Side-chain swaps in a minibinder directed at LptB

The binder covered a surface of helices and connecting loops on an archaeal protein annotated as LptB, the ATP-binding protein of the lipopolysaccharide export system. This surface offered aromatic and aliphatic side chains alongside several basic and polar ones. The binder was a 69-residue miniprotein with a helix and four strands.

Target sequence: MLDTAAIEVENVSITFDGVRALDRCTLRVEKGESLGIIGPNGSGKTTLLNVINGYYRPEDGRVMIFGRRIDGLPPHRISRMGVGRVFQVTNVFKNMTVLENIMAQGVWMKERKNLRSRALEIMDLVGLPRNLKDELAGNVSGGQQKLVDIARALLPQPEILMLDEPVAGIHPIIKEKIIEVVDRLRRDGKTLMVVSHDIPSILRMVDRLAFMNAGSILMVGDPDEVRRSSKVVEAYLGV

Starting binder sequence: MSVPRLNFADGQDGLLLLKPDPDDEDDINIYVAVVVGDSTDYDWEQITDDEADELLDDAESVEFVEVDV

This is the structural model for those sequences.
């Protein structure tokens, strides 16, 4: 059977210390689609990404990537299946250069020819000046470290890229670069999942929005319709 | 330097190291070392891409760790 979905999350539940972090969570992302996920803090957005990445094993339900079941697989195997992740907290290897940080992701690749040249091209793509290539990653600005994180995730050319709060706490100049990079990836047909609470920014990066609350996806649809719904407005106004 | 540490079911762990070839910086040489107790005196052995891929496929988990190389 040829699959037409990139990611399928079917009735996934997980509980931590008596709190149901995901509650029969169901979501489908089509190949080549950019899906945004919004919702209040504690709604389960990051937990969902961690289940898809293999950091958490769901108690119930299943997760499939391109029609292959992946719940229960370790993160490195899911990564090698072409799933990239950018975490909210920047996690560069501070005592390695910018270029070394990017090239380290070559470990996940099946073909490693021209790795340095490909890493330099990725620096161009994300807007990192090449004169930073030999700087220690710990010595560049926090915004530039975020661009290094994105570059690292892109080097293996993942078929799916998941971004957790990619613009949270980022200086406006770098935030604009991140939005432009993600929008270019979307326009080029890359499958994306973008988690954000910053509604103006996420609207520029996605094809559809999902609203998540209390561990479940409550609606999915056209971004303008979802963001104007009473459920979304009430969640962000604290009503 | 941060490198992948591979954990295997039998409890024997390994480290992988990717280094540019000194004669052609676009080429990558891959090395493996077996983790022996708390030793930091690693015995690196060059391996092929296919051998590295087999180790990664066999590992139960992989995490990046800081080592002196």
């Amino acid at each position: 059977m040829l699959d037409t979905a990139a990611i399928e999350v079917e009735n996934v539940s997980i509980t931590f210390d008596g709190v149901r972090a995901l509650d029969r969570c169901t979501l489908r992302v089509e190949k080549g689609e950019s899906l945004g996920i919004i919702g209040p803090n504690g709604s389960g957005k990051t937990t969902l990404l961690n289940v898809i990445n293999g950091y958490y094993r769901p108690e119930d339900g299943r997760v499939m990537i391109f029609g292959r079941r992946i719940d229960g697989l370790p993160p490195h195997r899911i990564s090698r299946m072409g799933v990239g992740r950018v975490f909210q907290v920047t996690n560069v290897f501070k005592n390695m250069t910018v270029l070394e940080n990017i090239m380290a992701q070559g470990v996940w690749m099946k073909e490693r020819k021209n790795l340095r040249s490909r890493a330099l091209e990725i620096m161009d793509l994300v807007g990192l000046p090449r004169n930073l290539k030999d700087e220690l990653a710990g010595n560049v600005s926090g915004g530039q470290q975020k661009l290094v994180d994105i570059a690292r995730a892109l080097l293996p050319q993942p078929e799916i890229l998941m971004l957790d709060e990619p613009v949270a706490g980022i200086h406006p100049i770098i935030k604009e670069k991140i939005i432009e990079v993600v929008d270019r990836l979307r326009r080029d047909g890359k499958t994306l999942m973008v988690v954000s609470h910053d509604i103006p920014s996420i609207l520029r990066m996605v094809d559809r929005l999902a609203f998540m609350n209390a561990g479940s996806i409550l609606m999915v649809g056209d971004p303008d319709e979802v963001r104007r719904s009473s459920k979304v407005v009430e969640a962000y106004l604290g009503v | 330097m941060s490198v992948p540490r591979l954990n295997f079911a039998d409890g024997q762990d390994g480290l992988l190291l990717l280094k540019p070839d000194p004669d052609d910086e676009d080429d990558i040489n891959i090395y493996v070392a077996v983790v022996v107790g708390d030793s930091t005196d690693y015995d690196w052995e060059q391996i092929t891409d296919d051998e590295a891929d087999e180790l990664l496929d066999d590992a139960e988990s992989v995490e990046f760790v800081e080592v002196d190389v």

All structures and outcomes described here came from computation, and none was checked by experiment. Each design was built from, and compared with, the best one so far, called the reference. Residues numbered 69 or below are the binder's throughout, and those with higher numbers are the target's.

(1) The first design swapped L to M at position 18, in the second strand, and F to L at position 64, in the fourth. L18 had rested on target G106 and V107, and F64 on target F93 and W108. The variant was predicted to associate less readily than the reference and was dropped. No reliable bound arrangement emerged. A more flexible chain at 18 or the loss of the ring at 64 could have loosened the hydrophobic contact.

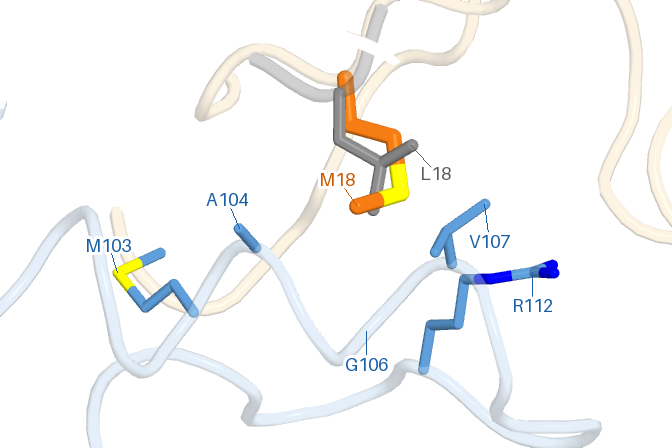
L to M at position 18 near target G106 and V107, with the old side chain gray, the new one orange and target residues blue, as in every close-up. Here and below, any dashes link polar atoms that lie close in one sampled model; a bond that most other predictions lack is treated as absent in the text.

(2) This design swapped D to E at loop position 26. D26 had lain against target N114, formed a backbone-to-backbone hydrogen bond with it, and bonded to S117 and its backbone. The swap was judged neutral for predicted binding, and the reference stood. E26 kept these interactions and also packed against S117, suggesting that the loop could accommodate a longer acid without profiting from it.

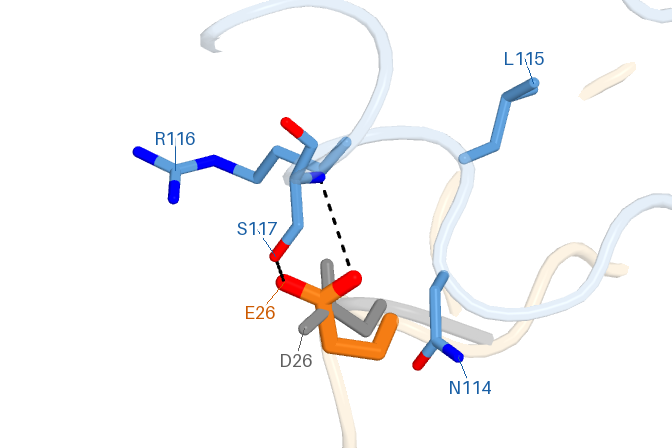
D to E at position 26, with target N114, L115, R116 and S117.

(3) Next came A to V at loop position 59 and F to K at position 64. A59 had made backbone hydrogen bonds to target H76 and R77, while F64 lay on F93 and W108. With these swaps the modelled complex weakened greatly, and neither was kept. The binder could not be placed with confidence. A charged lysine was probably ill suited to the aromatic patch, although the branched valine may also have disturbed its loop.

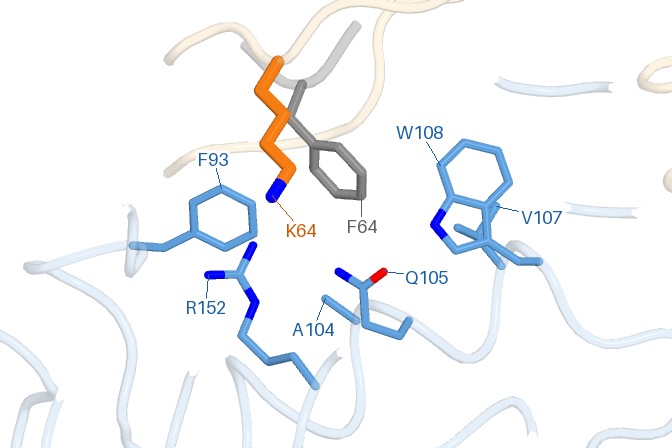
F to K at position 64, laid onto the earlier design's pose, with target F93, V107 and W108.

(4) L to N at position 16, in the second strand, was combined with D to E at helix position 53. L16 had only grazed target V107, whereas D53 formed salt bridges with R80 and R112. Binding was predicted to be severely compromised, and the pair was rejected. No dependable binding mode was found. Because glutamate preserved the charge, replacing a hydrophobic strand residue with a polar one seemed the likelier cause.

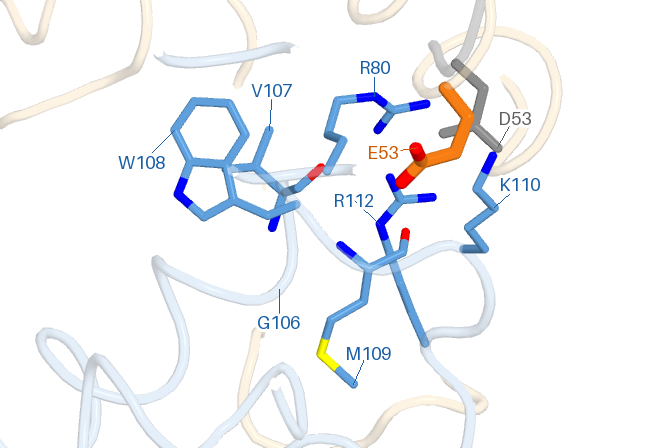
D to E at position 53, laid onto the earlier design's pose, with target R80, K110 and R112.

(5) This design swapped S to D at position 2, in the first strand, and F to W at position 64. Both original residues had touched target F93, and F64 also met W108. The design outperformed the reference as a predicted binder and replaced it. D2 now reached M96 as well as F93, and W64 spread across F93, A104, V107 and W108. The larger indole plausibly filled this hydrophobic patch more completely, but its contribution could not be separated from that of D2.

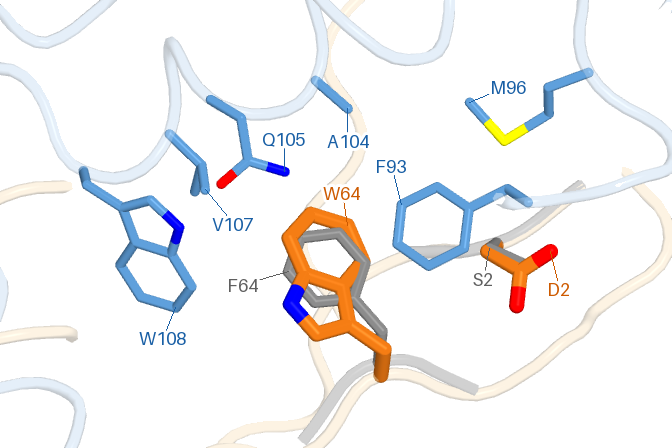
F to W at position 64 and S to D at position 2, with target F93, M96, A104, V107 and W108.

(6) D to L at position 26 was paired with L to I at helix position 56. D26 had hydrogen-bonded to target N114, L115 and S117; L56 packed against R80, V107 and W108 and made a backbone hydrogen bond to H76. The variant was expected to associate less readily, so the reference remained. I56 preserved the leucine's contacts, but L26 retained only the backbone bond with N114. Either a nonpolar side chain in this polar setting or isoleucine's poorer fit to a helix might have been responsible.

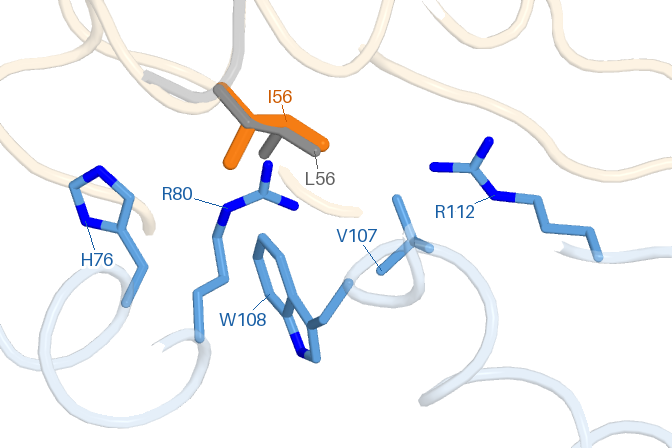
L to I at position 56, with target H76, R80, V107 and W108.

(7) In the first strand, M was swapped to F at position 1 and P to G at position 4. M1 had lain against target M96, and P4 against V107. The computed verdict was strongly destabilizing for binding, and the swaps were discarded. The bound position became uncertain. Glycine may have cost both the proline's packing and its rigidity, though the bulky phenylalanine could not be excluded as a cause.

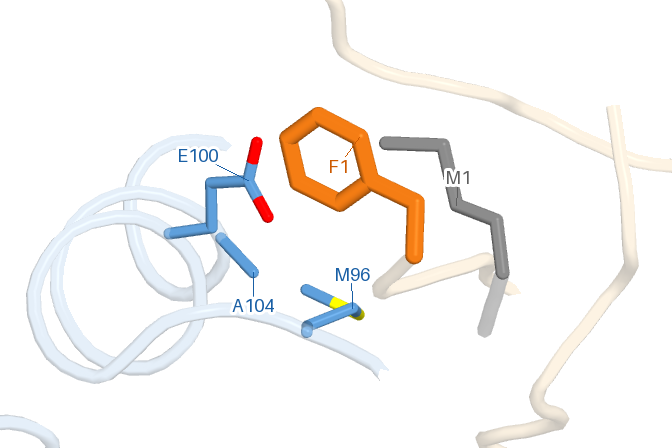
M to F at position 1, with target M96, E100 and A104.

(8) Neighbouring loop residues were swapped, D to N at position 26 and D to E at position 27. D26 had bonded to target N114, L115 and S117, while D27 had no consistent partner. The modelled complex held about as well as before, and the reference was retained. N26 kept the backbone bonds with N114 and L115 but lost S117, and E27 merely brushed K113 and N114. The bonds to S117 therefore appeared dispensable in this setting.

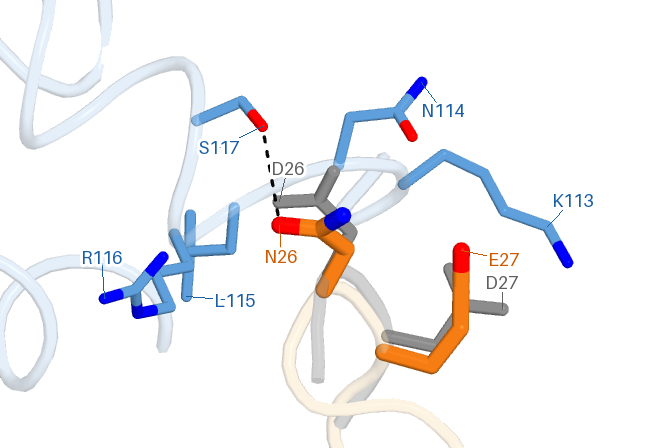
D to N at position 26 and D to E at position 27, with target K113, N114, L115 and S117.

(9) A single swap, L to H at position 16, replaced the leucine that lightly touched target V107. Predicted binding was badly impaired, and the swap was not adopted. No trustworthy pose was obtained. So slight a contact hardly explained the loss, but this result and design 4 both suggested a need for a hydrophobic residue here, perhaps to support the binder's own fold.

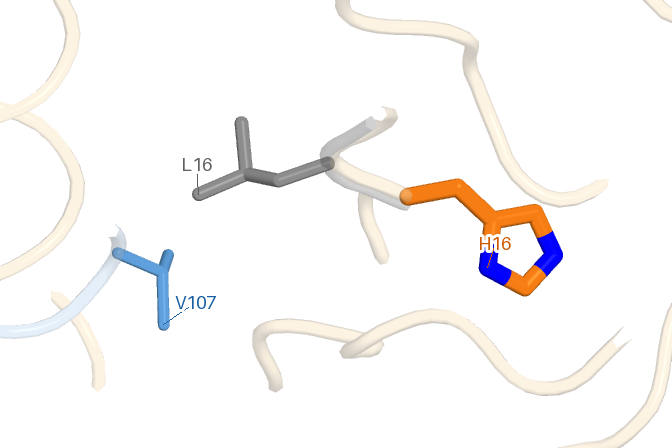
L to H at position 16, laid onto the earlier design's pose, with target V107.

(10) This design swapped D to E at loop position 43 and D to N at position 53. D43 had no lasting target contact, while D53 formed salt bridges with target R80 and R112. The design was predicted to bind better and became the reference. E43 remained out of contact. N53 gave up the salt bridges, but packed against K110 and hydrogen-bonded to its backbone and to R112. An amide, able to donate as well as accept hydrogen bonds, may have suited this loop better, although an indirect effect of E43 remained possible.

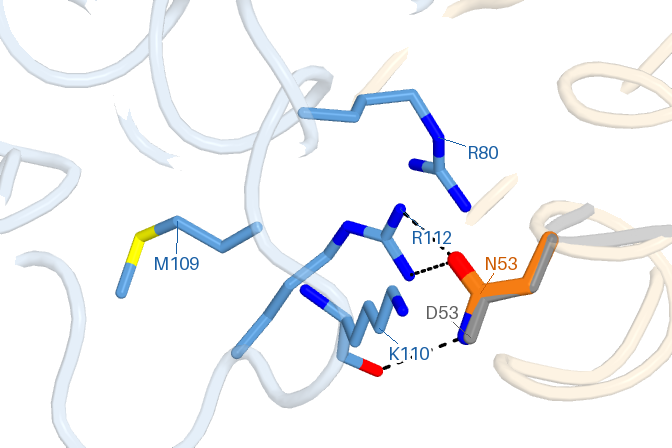
D to N at position 53, with target R80, K110 and R112.

(11) D to Q at position 26 accompanied V to Y at position 62, in the fourth strand. D26 had packed against and bonded to target N114 and S117, and V62 sat against H76 and W108. The variant was predicted to associate far less readily and was set aside. Q26 kept hydrogen bonds to N114 and S117 but lost its packing and the bond to the S117 backbone. Y62 touched the same partners as valine, while binder L56 shifted from V107 to W108 and L16 settled onto V107. Since E and N had been tolerated at 26, crowding by tyrosine seemed the more probable cause.

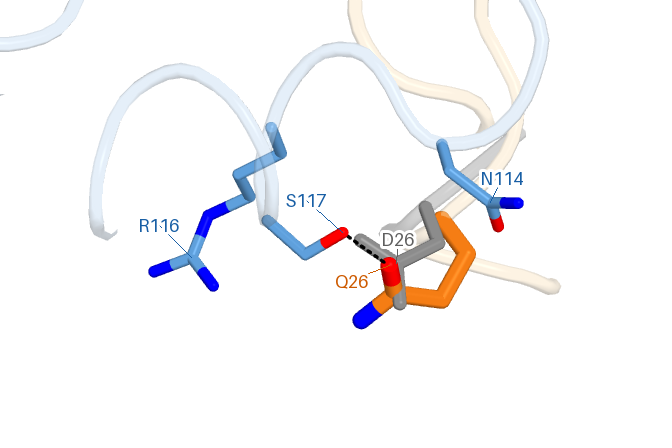
D to Q at position 26, with target N114, R116 and S117.

(12) The swaps were M to K at position 1 and I to V at position 28, in the third strand. M1 had touched target M96, and I28 had touched L115. The pair was computed to stabilize binding and was carried forward. K1 still lay on M96, and V28 met R112 as well as L115. The adjacent binder loop also rearranged: E25 packed on R116, D26 traded its backbone bond with N114 for one with R116, and D27 bonded to the N114 backbone. The smaller valine may have let this segment seat more closely, though it was not tested apart from K1.

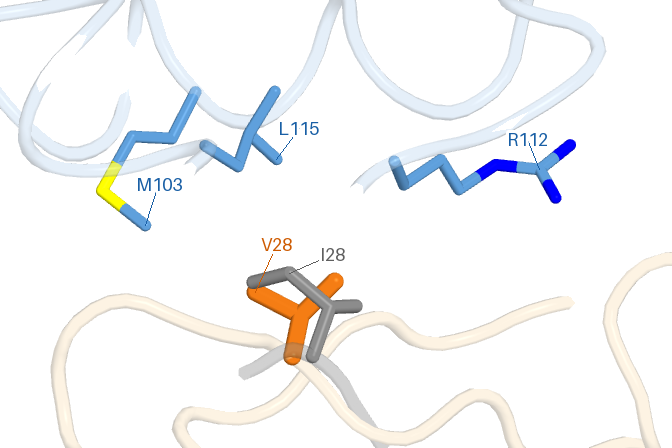
I to V at position 28, with target M103, R112 and L115.

(13) This design swapped D to V at position 27 and W to E at position 64. D27 had packed on target K113, formed a salt bridge with it and bonded to the N114 backbone; W64 covered F93, A104, V107 and W108. The predicted complex weakened sharply, and the reference stayed. No credible docking was found. As in design 3, a charge on the hydrophobic patch was a likely cause, possibly compounded by losing the polar contacts at 27.

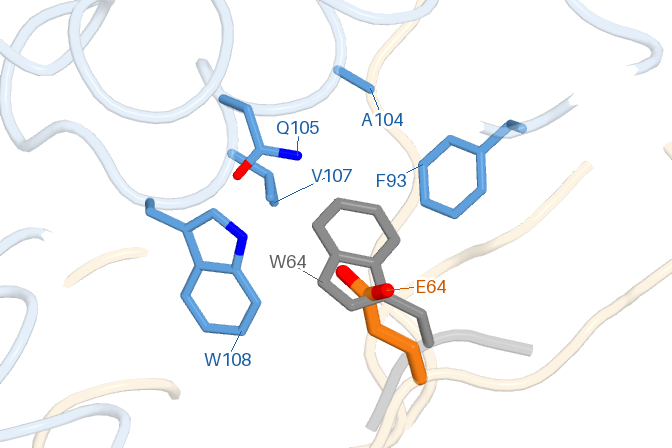
W to E at position 64, with target F93, A104, V107 and W108.

(14) G was swapped to K at position 14, a second-strand site with no regular target contact. Binding was predicted to improve, and this design became the reference. K14 made no steady contact either, although binder D26 gained a hydrogen bond to target N114. The benefit was presumably indirect, perhaps because lysine steadied the strand better than flexible glycine.

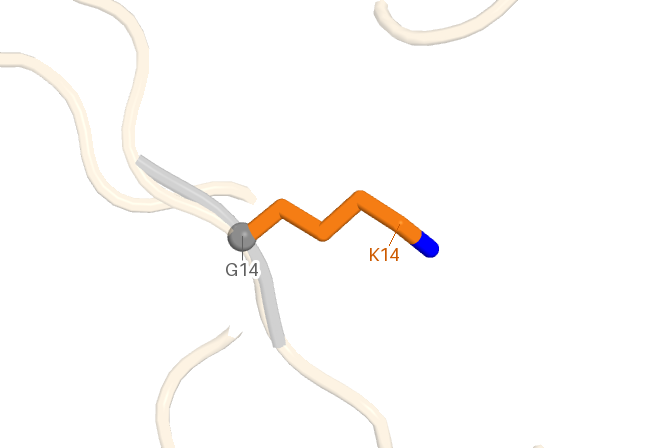
G to K at position 14, with no target residue close enough to be drawn.

(15) D to Y at position 58, at the helix end, was joined by E to Q at position 60, in the fourth strand. D58 had skimmed target R77, and E60 had skimmed P74 and H76. The reference remained by far the better predicted binder and was kept. The variant had no well-defined pose. Those marginal contacts did not explain the result, though removing acids near a basic surface may have reduced electrostatic attraction.

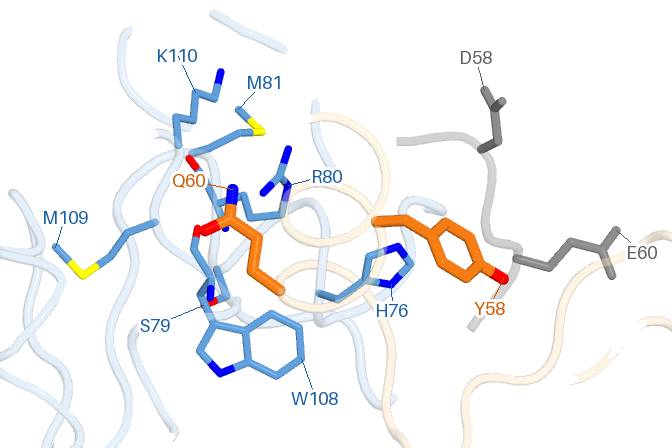
E to Q at position 60 and D to Y at position 58, laid onto the earlier design's pose, with target H76, R80 and K110.

(16) D to N at position 26 was now examined alone. D26 had packed against and hydrogen-bonded to target N114 and S117, with backbone bonds to L115 and R116. The variant was expected to associate about as readily as the reference, which was left unchanged. N26 kept the backbone bonds with L115 and R116 and a bond to S117, but lost the rest. Backbone pairing thus seemed to matter more than the charge.

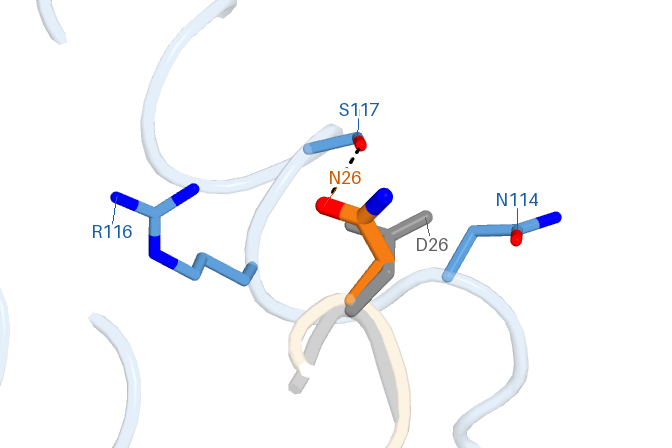
D to N at position 26, with target N114, R116 and S117.

(17) This design swapped L to F at position 56 and A to G at position 59. L56 had packed on target R80 and V107 with a backbone bond to H76, and A59 had made backbone bonds to H76 and R77. The pair proved highly destabilizing for modelled binding and was not retained. Those contacts survived and F56 added W108, while binder D26 lost its bond to N114. Such small differences left the loss largely unexplained; an awkwardly fitting ring or a looser glycine loop were possibilities.

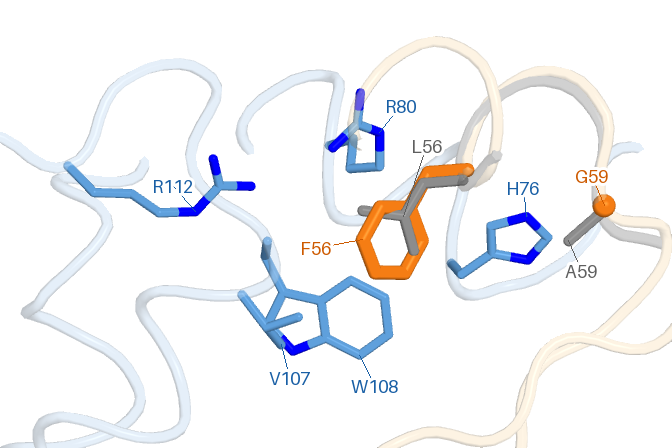
L to F at position 56 and A to G at position 59, with target H76, R80, V107 and W108.

(18) L to A at position 18 was combined with L to V at position 56. L18 had covered target G106 and V107, and L56 had packed on R80 and V107. The computed complex became much weaker, and both swaps were rejected. A18 lost steady contact with the target, V56 kept R80 and the H76 backbone bond but exchanged V107 for W108, and binder D26 lost its bond to N114. Shortening both leucines probably left V107 poorly covered.

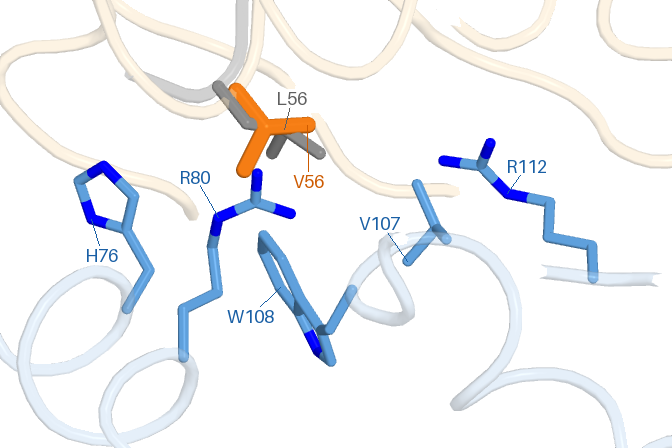
L to V at position 56, with target H76, R80, V107 and W108.

Design 14 was the best overall. It had a confidently modelled interface and was predicted to bind far better than the starting binder. It carried M to K at position 1, S to D at 2, G to K at 14, I to V at 28, D to E at 43, D to N at 53 and F to W at 64.

Final binder sequence: KDVPRLNFADGQDKLLLLKPDPDDEDDVNIYVAVVVGDSTDYEWEQITDDEANELLDDAESVEWVEVDV

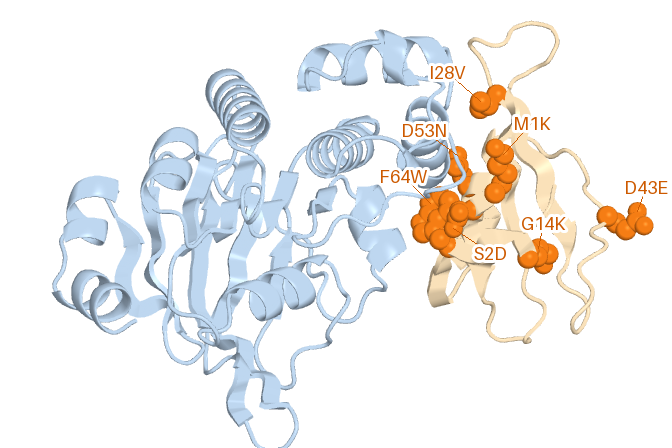
The whole final complex, with the target pale blue, the binder pale orange and side chains that differ from the start shown as orange spheres.

The predictions favored a hydrophobic centre over target F93, A104, V107 and W108. This called for a large aromatic residue at binder position 64, leucines at 16, 18 and 56, proline at 4 and a compact valine at 62, with K1 and D2 reaching target M96 at the edge. Around it, the favored arrangement placed V28 and I30 against target R112, acids at 49 and 57 opposite R112 and R80, and a neutral amide at 53 beside K110. Backbone hydrogen bonds held binder positions 56, 57 and 59 to target H76 and R77, and position 26, where D, E and N all served, to L115 and R116. Away from the interface, lysine was preferred to glycine at 14.

The predictions disfavored polar residues at 16, charge or a smaller side chain at 64, replacement of the leucines at 18 and 56, bulk at 62, glycine at 4 or 59, and loss of the acids at 58 and 60. Of these cautions, only the one at 16 was supported by an isolated swap; the others rested on paired swaps and remained less certain.